Researcher: The target is ubiquitin-like protein 5: MIEVVCNDRLGKKVRVKCNTDDTIGDLKKLIAAQTGTRWNKIVLKKWYTIFKDHVCLGDYEIHDGMNLELYYQ

The starting binder is a nanobody: QWQLVESGGGLVQAGGSLRLSCTASGFTFSVVGMGWYRQTAGNEREWVAFIQDEDDTYYADSVKGRFTISRDNAKNTVYLQMNSLKPEDTAVYYCAAFGKEEEGGEEVYQKYWGQGTPVTVSS

Predicted structure:
């Protein structure tokens, strides 16, 4: 179990608990539950990488306490 | 304590149908996304379907047109109607809830799992 912090353009933080076996799509569904947005309108990025829905968090080396960039389509 | 309880799994011939149910209890949250996942032995769990609100439904490509997710919020229950079943649909099906629970006075958003219900589709 890890905690990931997703930061939007307005400085608002969304904190979610997840496992490295969860997919990016699962993380988006958790963000959607917290924010009331549609999960598939969410884009997650870090540095030069736009994260793809079907990939596990561990395959992107996402770790506990990591900050991700949160955008809406 | 919270629970997610799946039911409706079993043995069915290819081309047949099953309806899975998942009832949530003991959660202290207001709005929850619900989904279905499936897993075969030795493989990672695969997302199957997700429902957000009463009319926002989403499906993996492998099940579109055959499976329908729905929910009854008065009963805290989500359903998966599985039609035109194929042998490759054989798996343990897990219910998932995406939401929050209070832990020591702190709200925590995470995914919650049921125990699973086995589905076998024979040829």

Where do they meet?

Modeller: Nothing here is measured in a lab: structures and outcomes alike are computed. Numbering runs sequentially along each chain, without an antibody scheme.

The binder's CDR3 loop lies against a target strand carrying Arg15 and Lys17, and a helix bearing Asp26, Lys29, Leu30, Ala33 and Gln34. CDR2 meets the target's Thr37, Arg38 and Trp39, while the binder's framework residues Tyr37 and Trp47 touch the helix.

Researcher: Each round makes swaps in the parent, the best binder so far. What comes of Val32 to Ile, Glu106 to Asp and Glu107 to Ile?

Modeller: The set is computed to be strongly unfavorable. In the parent, Glu106 forms a salt bridge with target Arg15, and the other two have no steady partner. The variant cannot be placed reliably, so contacts don't explain the loss.

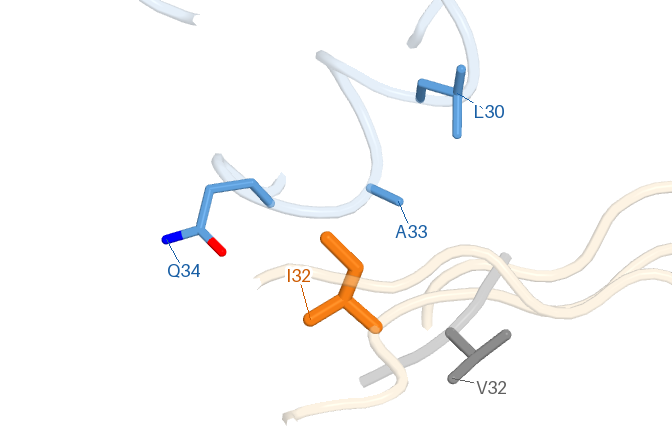
Binder Val32 to Ile near Leu30, Ala33 and Gln34, with the old side chain gray, the new one orange and target residues blue. These views use one predicted model apiece and draw its polar contacts as dashes; the text counts only contacts that most of the models share.

Researcher: And Phe50 to Ser, Gln52 to Asp, Asp56 to Lys and Phe98 to Thr?

Modeller: Strongly unfavorable too, with no dependable predicted pose. The parent's rings cover target Lys29, Leu30 and Trp39, Gln52 bonds to the target backbone, and Asp56 pairs with target Arg38. Shrinking the rings and reversing that charge could both hurt.

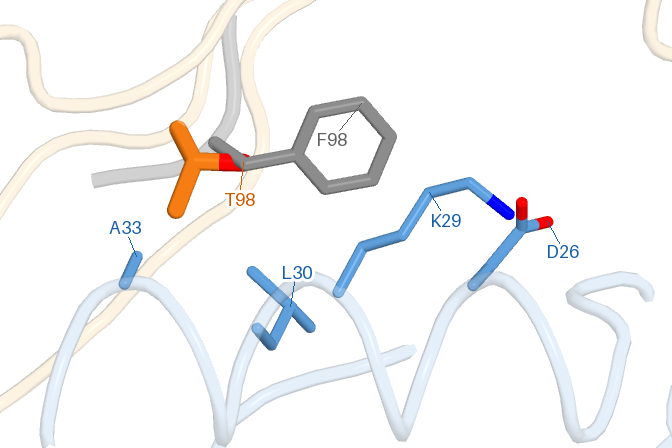
Binder Phe98 to Thr, overlaid on the parent's pose, near target Asp26, Lys29, Leu30 and Ala33.

Researcher: What about Tyr58 to Asp, Glu106 to Asp, Glu107 to Ile and Tyr109 to Leu?

Modeller: This is computed to be favorable and becomes the parent. Binder Tyr109 lay against target Ala33 and Gln34; Leu109 reaches Val14, Leu30 and Ile31, a hydrophobic patch between strand and helix. Binder Ile107 and Leu109 add backbone hydrogen bonds to target Arg15, as neighbouring strands would. Binder Asp58 trades ring packing for a hydrogen bond to target Trp39, and Asp106 touches Arg15 without the former salt bridge. Burial and backbone pairing plausibly help, though no swap is isolated.

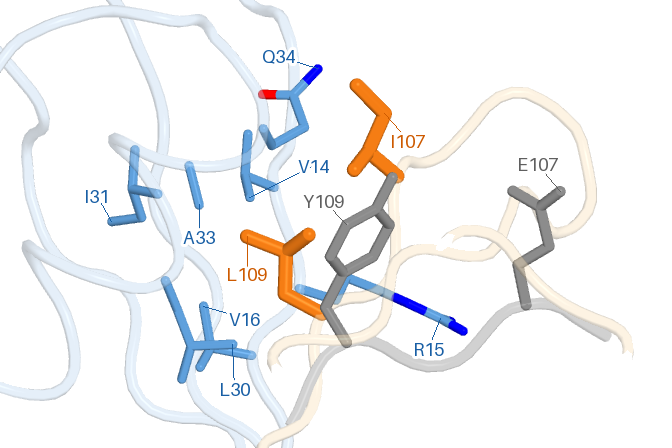
Binder Tyr109 to Leu and Glu107 to Ile, with target Val14, Arg15, Leu30, Ile31 and Gln34.

Researcher: Next, Asp53 to Leu, Asp106 to Glu, Ile107 to Glu and Leu109 to Phe?

Modeller: The computed effect is heavily unfavorable. Binder Glu106 regains its salt bridge to target Arg15, but Glu107 loses the backbone bond there, and Phe109 misses target Ile31. Binder position 53 contributes little contact either way, so the CDR3 losses seem likelier causes.

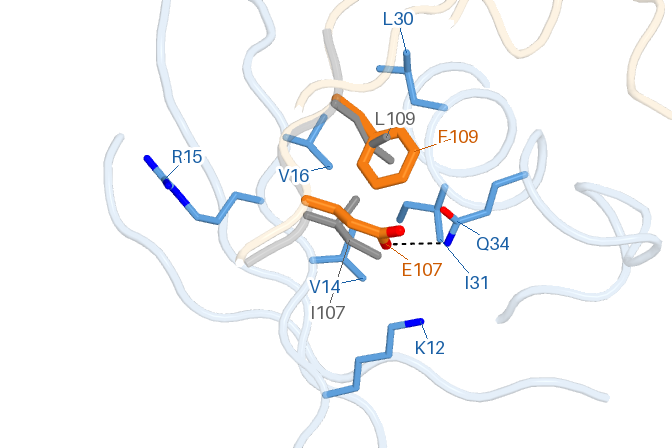
Binder Leu109 to Phe and Ile107 to Glu, with target Val14, Arg15, Leu30, Ile31 and Gln34.

Researcher: How do Val32 to Ile, Phe98 to Tyr and Lys111 to Ile fare?

Modeller: They are computed to be favorable, and all carry forward. Binder Ile111 gives up lysine's salt bridges to target Asp22 and Asp26, resting against Asp26 and Leu30. Binder Tyr98 keeps target Leu30 but loses Lys29 and Ala33, while Ile32 keeps valine's partners. Elsewhere, binder Glu103 and Asp106 gain salt bridges to target Lys17 and Lys13. Nonpolar cover may suit this helix, but the credit cannot be divided.

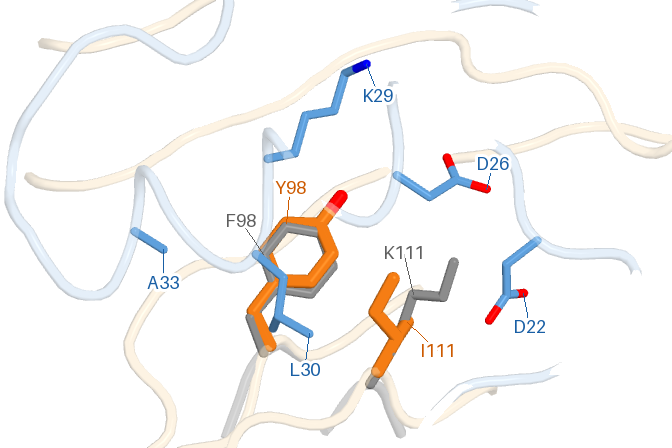
Binder Lys111 to Ile and Phe98 to Tyr, with target Asp22, Asp26, Lys29 and Leu30.

Researcher: Then Gln52 to Thr, Asp58 to Tyr and Tyr98 to Phe?

Modeller: Together they come out neutral, so the parent stays. Binder positions 52 and 58 exchange hydrogen bonds for packing against target Ala33 and Arg38, and Phe98 recovers target Lys29 and Ala33. Gains and losses may cancel.

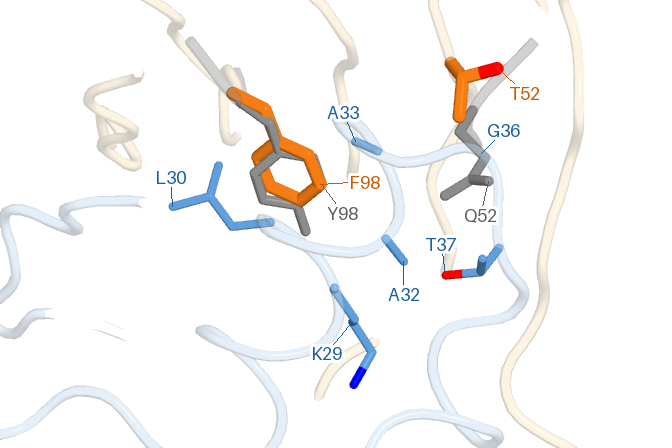
Binder Tyr98 to Phe and Gln52 to Thr, with target Lys29, Leu30, Ala33 and Thr37.

Researcher: What of Ser30 to Arg, Gln52 to Thr, Lys100 to Glu and Asp106 to Glu?

Modeller: The prediction is essentially unchanged. Binder position 30 stays off the target, Thr52 again replaces hydrogen bonds with packing, and Glu100 only grazes target Gln34, where lysine rested. Binder Glu106 preserves the salt bridges to target Lys13 and Arg15.

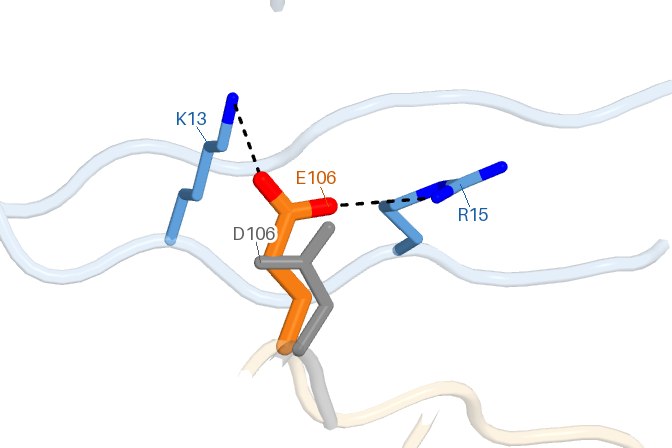
Binder Asp106 to Glu beside target Lys13 and Arg15.

Researcher: And Leu109 to Trp alone?

Modeller: That swap is computed to be sharply unfavorable. Binder Trp109 keeps the backbone bonds to target Arg15 and Lys17, but loses Val14 and Ile31 and lies against Leu30, Ala33 and Gln34. The ring is probably too bulky for the recess that leucine fills.

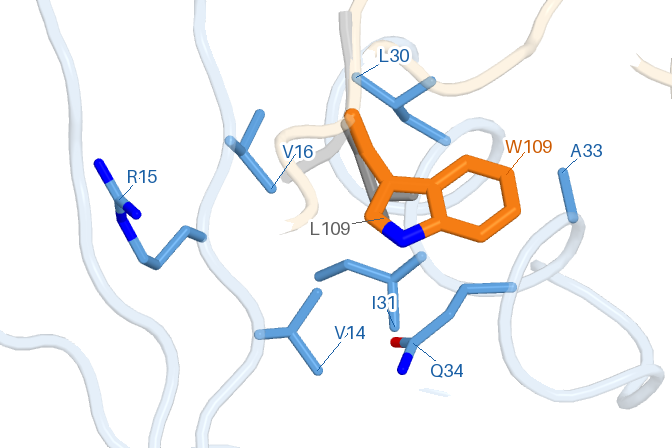
Binder Leu109 to Trp among target Val14, Leu30, Ile31, Ala33 and Gln34.

Researcher: What does Asp106 to Tyr do?

Modeller: It is computed to be neutral. Binder Tyr106 still leans on target Arg15, but the salt bridges to Lys13 and Arg15 vanish. They may be worth little because water competes for exposed charges.

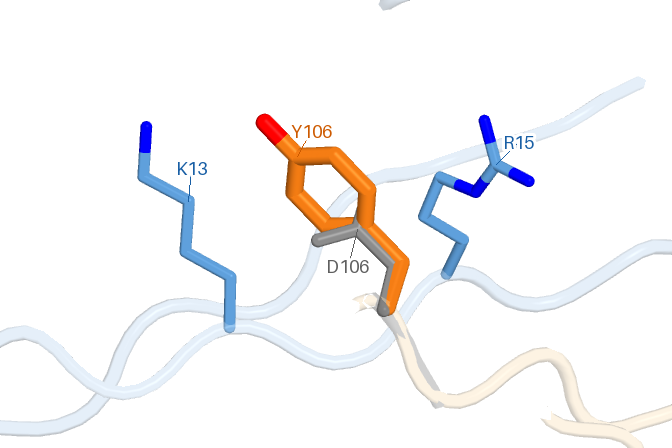
Binder Asp106 to Tyr beside target Lys13 and Arg15.

Researcher: And Asp106 to Glu by itself?

Modeller: No real change is predicted. The longer acid reaches the same target Lys13 and Arg15, so length seems unimportant here.

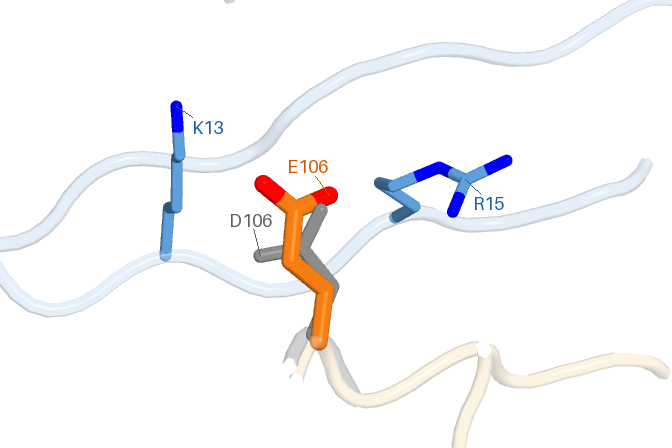
Binder Asp106 to Glu with target Lys13 and Arg15.

Researcher: How about Gly33 to Glu, Val108 to Ile and Ile111 to Leu?

Modeller: This round is computed to be unfavorable. Binder positions 108 and 111 keep their partners. Binder Glu33 newly touches target Ala33, while neighbouring Ile32 loses target Ala33 and Gln34. A side chain in place of glycine may displace CDR1, though the other swaps could contribute.

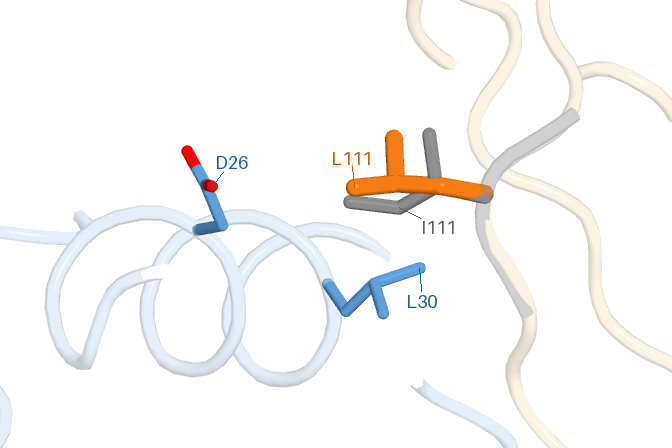
Binder Ile111 to Leu against target Asp26 and Leu30.

Researcher: What happens with Asp106 to Gln?

Modeller: It comes out level with the parent. Uncharged Gln106 lies against target Arg15 without aspartate's salt bridges, again suggesting that this charge is dispensable.

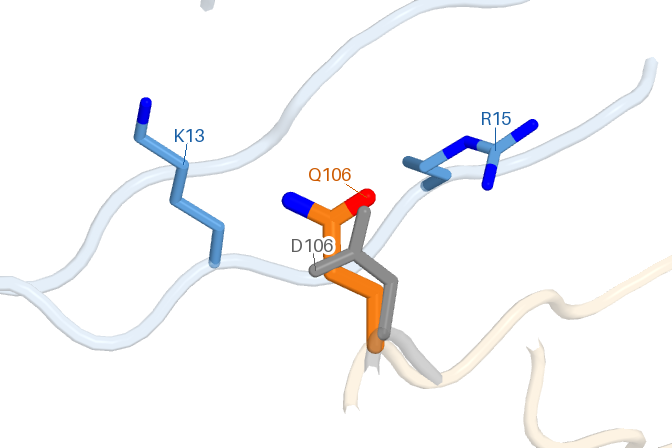
Binder Asp106 to Gln beside target Lys13 and Arg15.

Researcher: And Phe50 to Tyr, Asp58 to Tyr, Val108 to Lys and Leu109 to Glu?

Modeller: These are computed to be severely unfavorable, leaving no trustworthy pose. Judging from the parent, binder Glu109 would put a charge into the hydrophobic recess, and Lys108 would face the target's positive Arg15 and Lys17. The other swaps could disturb contacts with target Trp39.

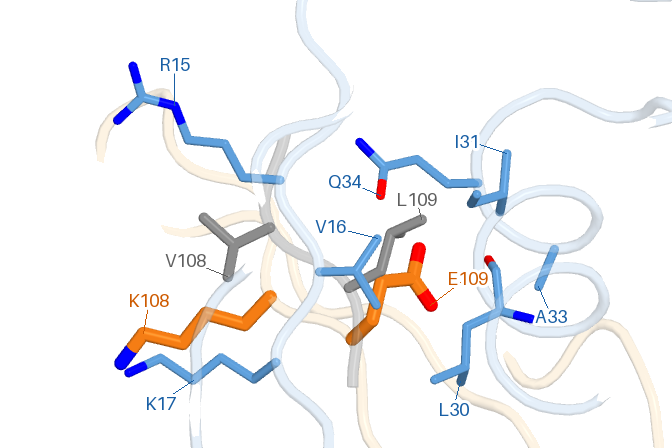
Binder Leu109 to Glu and Val108 to Lys, with target Arg15, Lys17, Leu30 and Ile31.

Researcher: What about Asp56 to Ile?

Modeller: The swap is computed to be favorable and joins the parent. By now binder Asp56 only brushes target Arg38, whereas Ile56 packs against it. Arginine has a hydrocarbon stem and a flat face, so a nonpolar neighbour may serve better than a poorly placed acid.

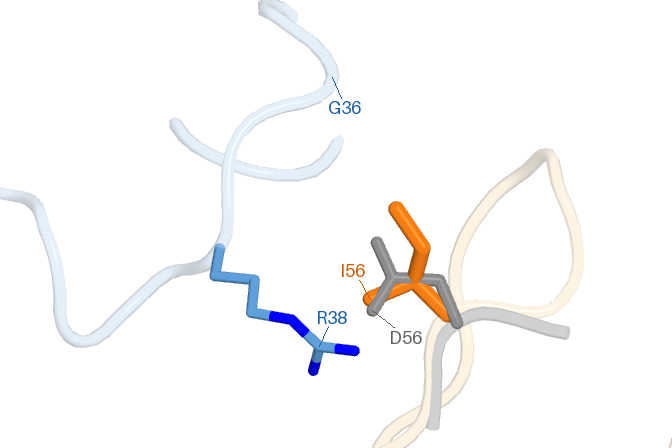
Binder Asp56 to Ile near target Gly36 and Arg38.

Researcher: Next, Ile32 to His, Asp106 to Tyr and Gln110 to Trp?

Modeller: The prediction is strongly unfavorable. Binder Trp110 adds target Met1 and Cys18 to its Lys17 contact, but binder His32, Lys100 and Ile107 each lose an interaction with target Gln34. Binder Tyr106 drops its salt bridges, which was harmless alone, so suspicion falls on the other swaps.

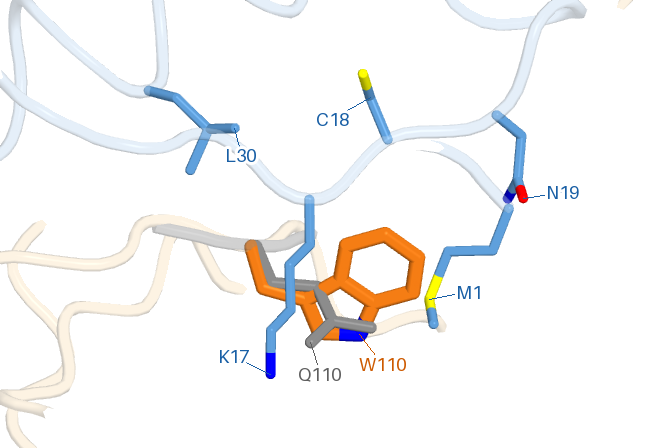
Binder Gln110 to Trp near target Met1, Lys17 and Cys18.

Researcher: Then Glu103 to Asp, Asp106 to Tyr, Leu109 to Phe and Gln110 to Lys?

Modeller: They are computed to be unfavorable by a wide margin. Binder Phe109 loses target Val16 and Ile31, Asp103 and Tyr106 lack the salt bridges to target Arg15, and Ile107 loses its backbone bond there. Binder Lys110 sits against target Lys17, a like charge. Another ring at 109 is a likely contributor.

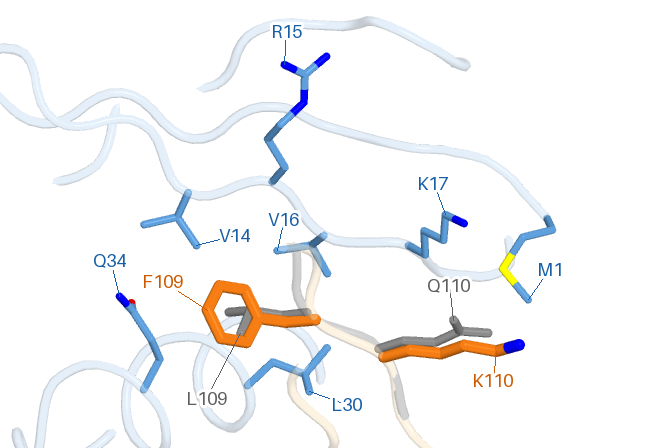
Binder Leu109 to Phe and Gln110 to Lys, with target Val14, Val16, Lys17 and Leu30.

Researcher: How do Ile32 to Asn, Ile56 to Leu, Tyr98 to Trp and Glu103 to Ser fare?

Modeller: Their computed effect is very unfavorable. Binder Asn32 loses target Gln34, and Ser103 loses target Arg15 and Lys17. Binder Leu56 and Trp98 add target Trp39 and Asp26 respectively, yet the framework sheds contacts with target Asp22, Asp26 and Lys29. Perhaps the larger ring pushes it away.

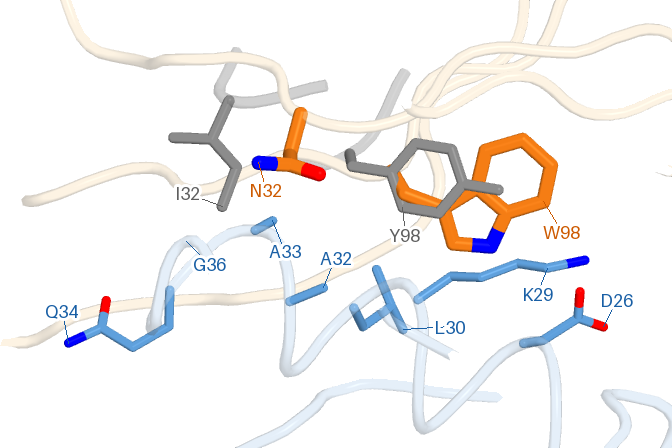
Binder Tyr98 to Trp and Ile32 to Asn, with target Asp26, Lys29, Leu30, Ala33 and Gln34.

Researcher: And Lys100 to Tyr, Asp106 to Glu and Leu109 to Tyr?

Modeller: Again the prediction is heavily unfavorable. Binder Tyr100 leaves target Gln34, and Glu106 keeps target Arg15 but not Lys13. Binder Tyr109 hydrogen-bonds to target Gln34 yet misses Val16 and Ile31, consistent with rings fitting this recess poorly.

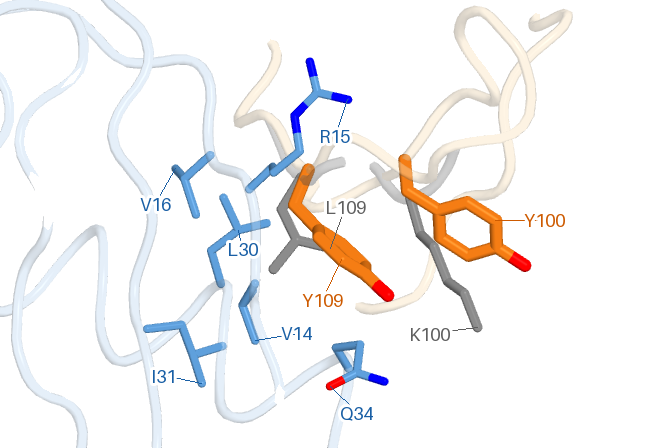
Binder Leu109 to Tyr and Lys100 to Tyr, with target Val14, Val16, Ile31 and Gln34.

Researcher: What does Lys100 to Gln do?

Modeller: It is computed to be neutral, and the parent stays. Binder Lys100 hydrogen-bonds to target Gln34 and rests against it, while Gln100 hardly reaches it, so that contact appears to matter little.

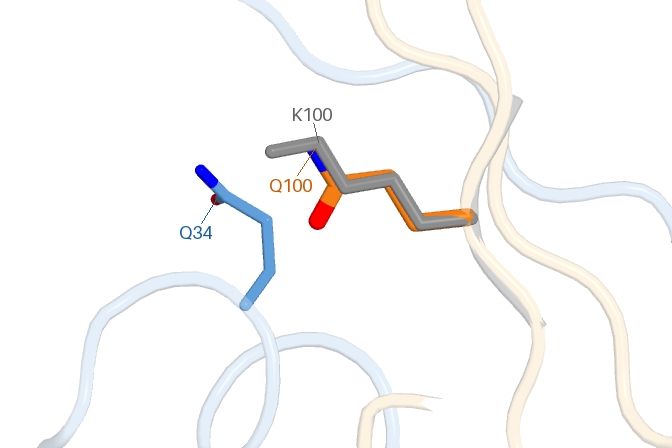
Binder Lys100 to Gln beside target Gln34.

Researcher: Which design is best overall?

Modeller: The one made by Asp56 to Ile, computed to be far more favorable than the start, with a confidently predicted interface. It carries Ile32, Ile56, Asp58, Tyr98, Asp106, Ile107, Leu109 and Ile111: QWQLVESGGGLVQAGGSLRLSCTASGFTFSVIGMGWYRQTAGNEREWVAFIQDEDITDYADSVKGRFTISRDNAKNTVYLQMNSLKPEDTAVYYCAAYGKEEEGGDIVLQIYWGQGTPVTVSS

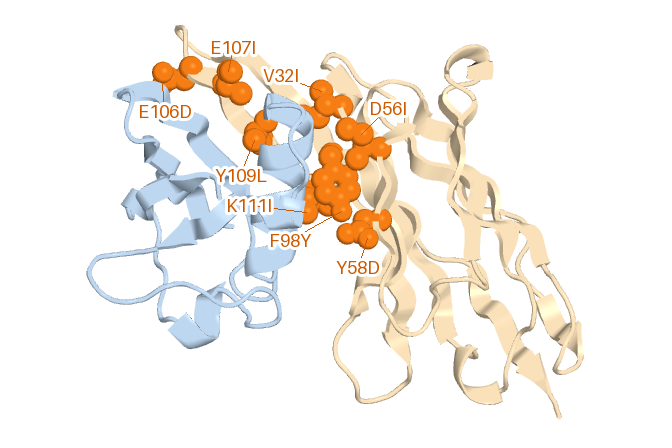
The whole final complex, with the target pale blue, the binder pale orange and side chains that differ from the start as orange spheres.

Researcher: So what does this target want from a binder?

Modeller: The predictions favor a CDR3 that pairs its backbone with target Arg15 and Lys17 and sets Leu109 among target Val14, Val16, Leu30 and Ile31. Around it, they favor aliphatic binder residues: Ile107 by target Val14, Ile111 over Leu30, and Ile32 against Ala33 and Gln34. These arrived in groups, and context matters, since Ile32 and Ile107 also appear in a strongly unfavorable variant that retains Tyr109. Binder Ile56 against target Arg38 is the one isolated gain.

The best design also keeps binder aromatics Tyr37, Trp47, Phe50 and Tyr98 along target Asp26, Lys29, Leu30 and Trp39, with hydrogen bonds from binder Gln52 and Asp58. Binder position 106 tolerates acidic, amide and aromatic side chains, and 100 accepts glutamine.

The predictions argue against a ring at binder position 109, most clearly tryptophan. From combined swaps only, they also caution against a charge at 109, polar residues at 32, tryptophan at 98 or 110, and small replacements for the rings at 50 and 98.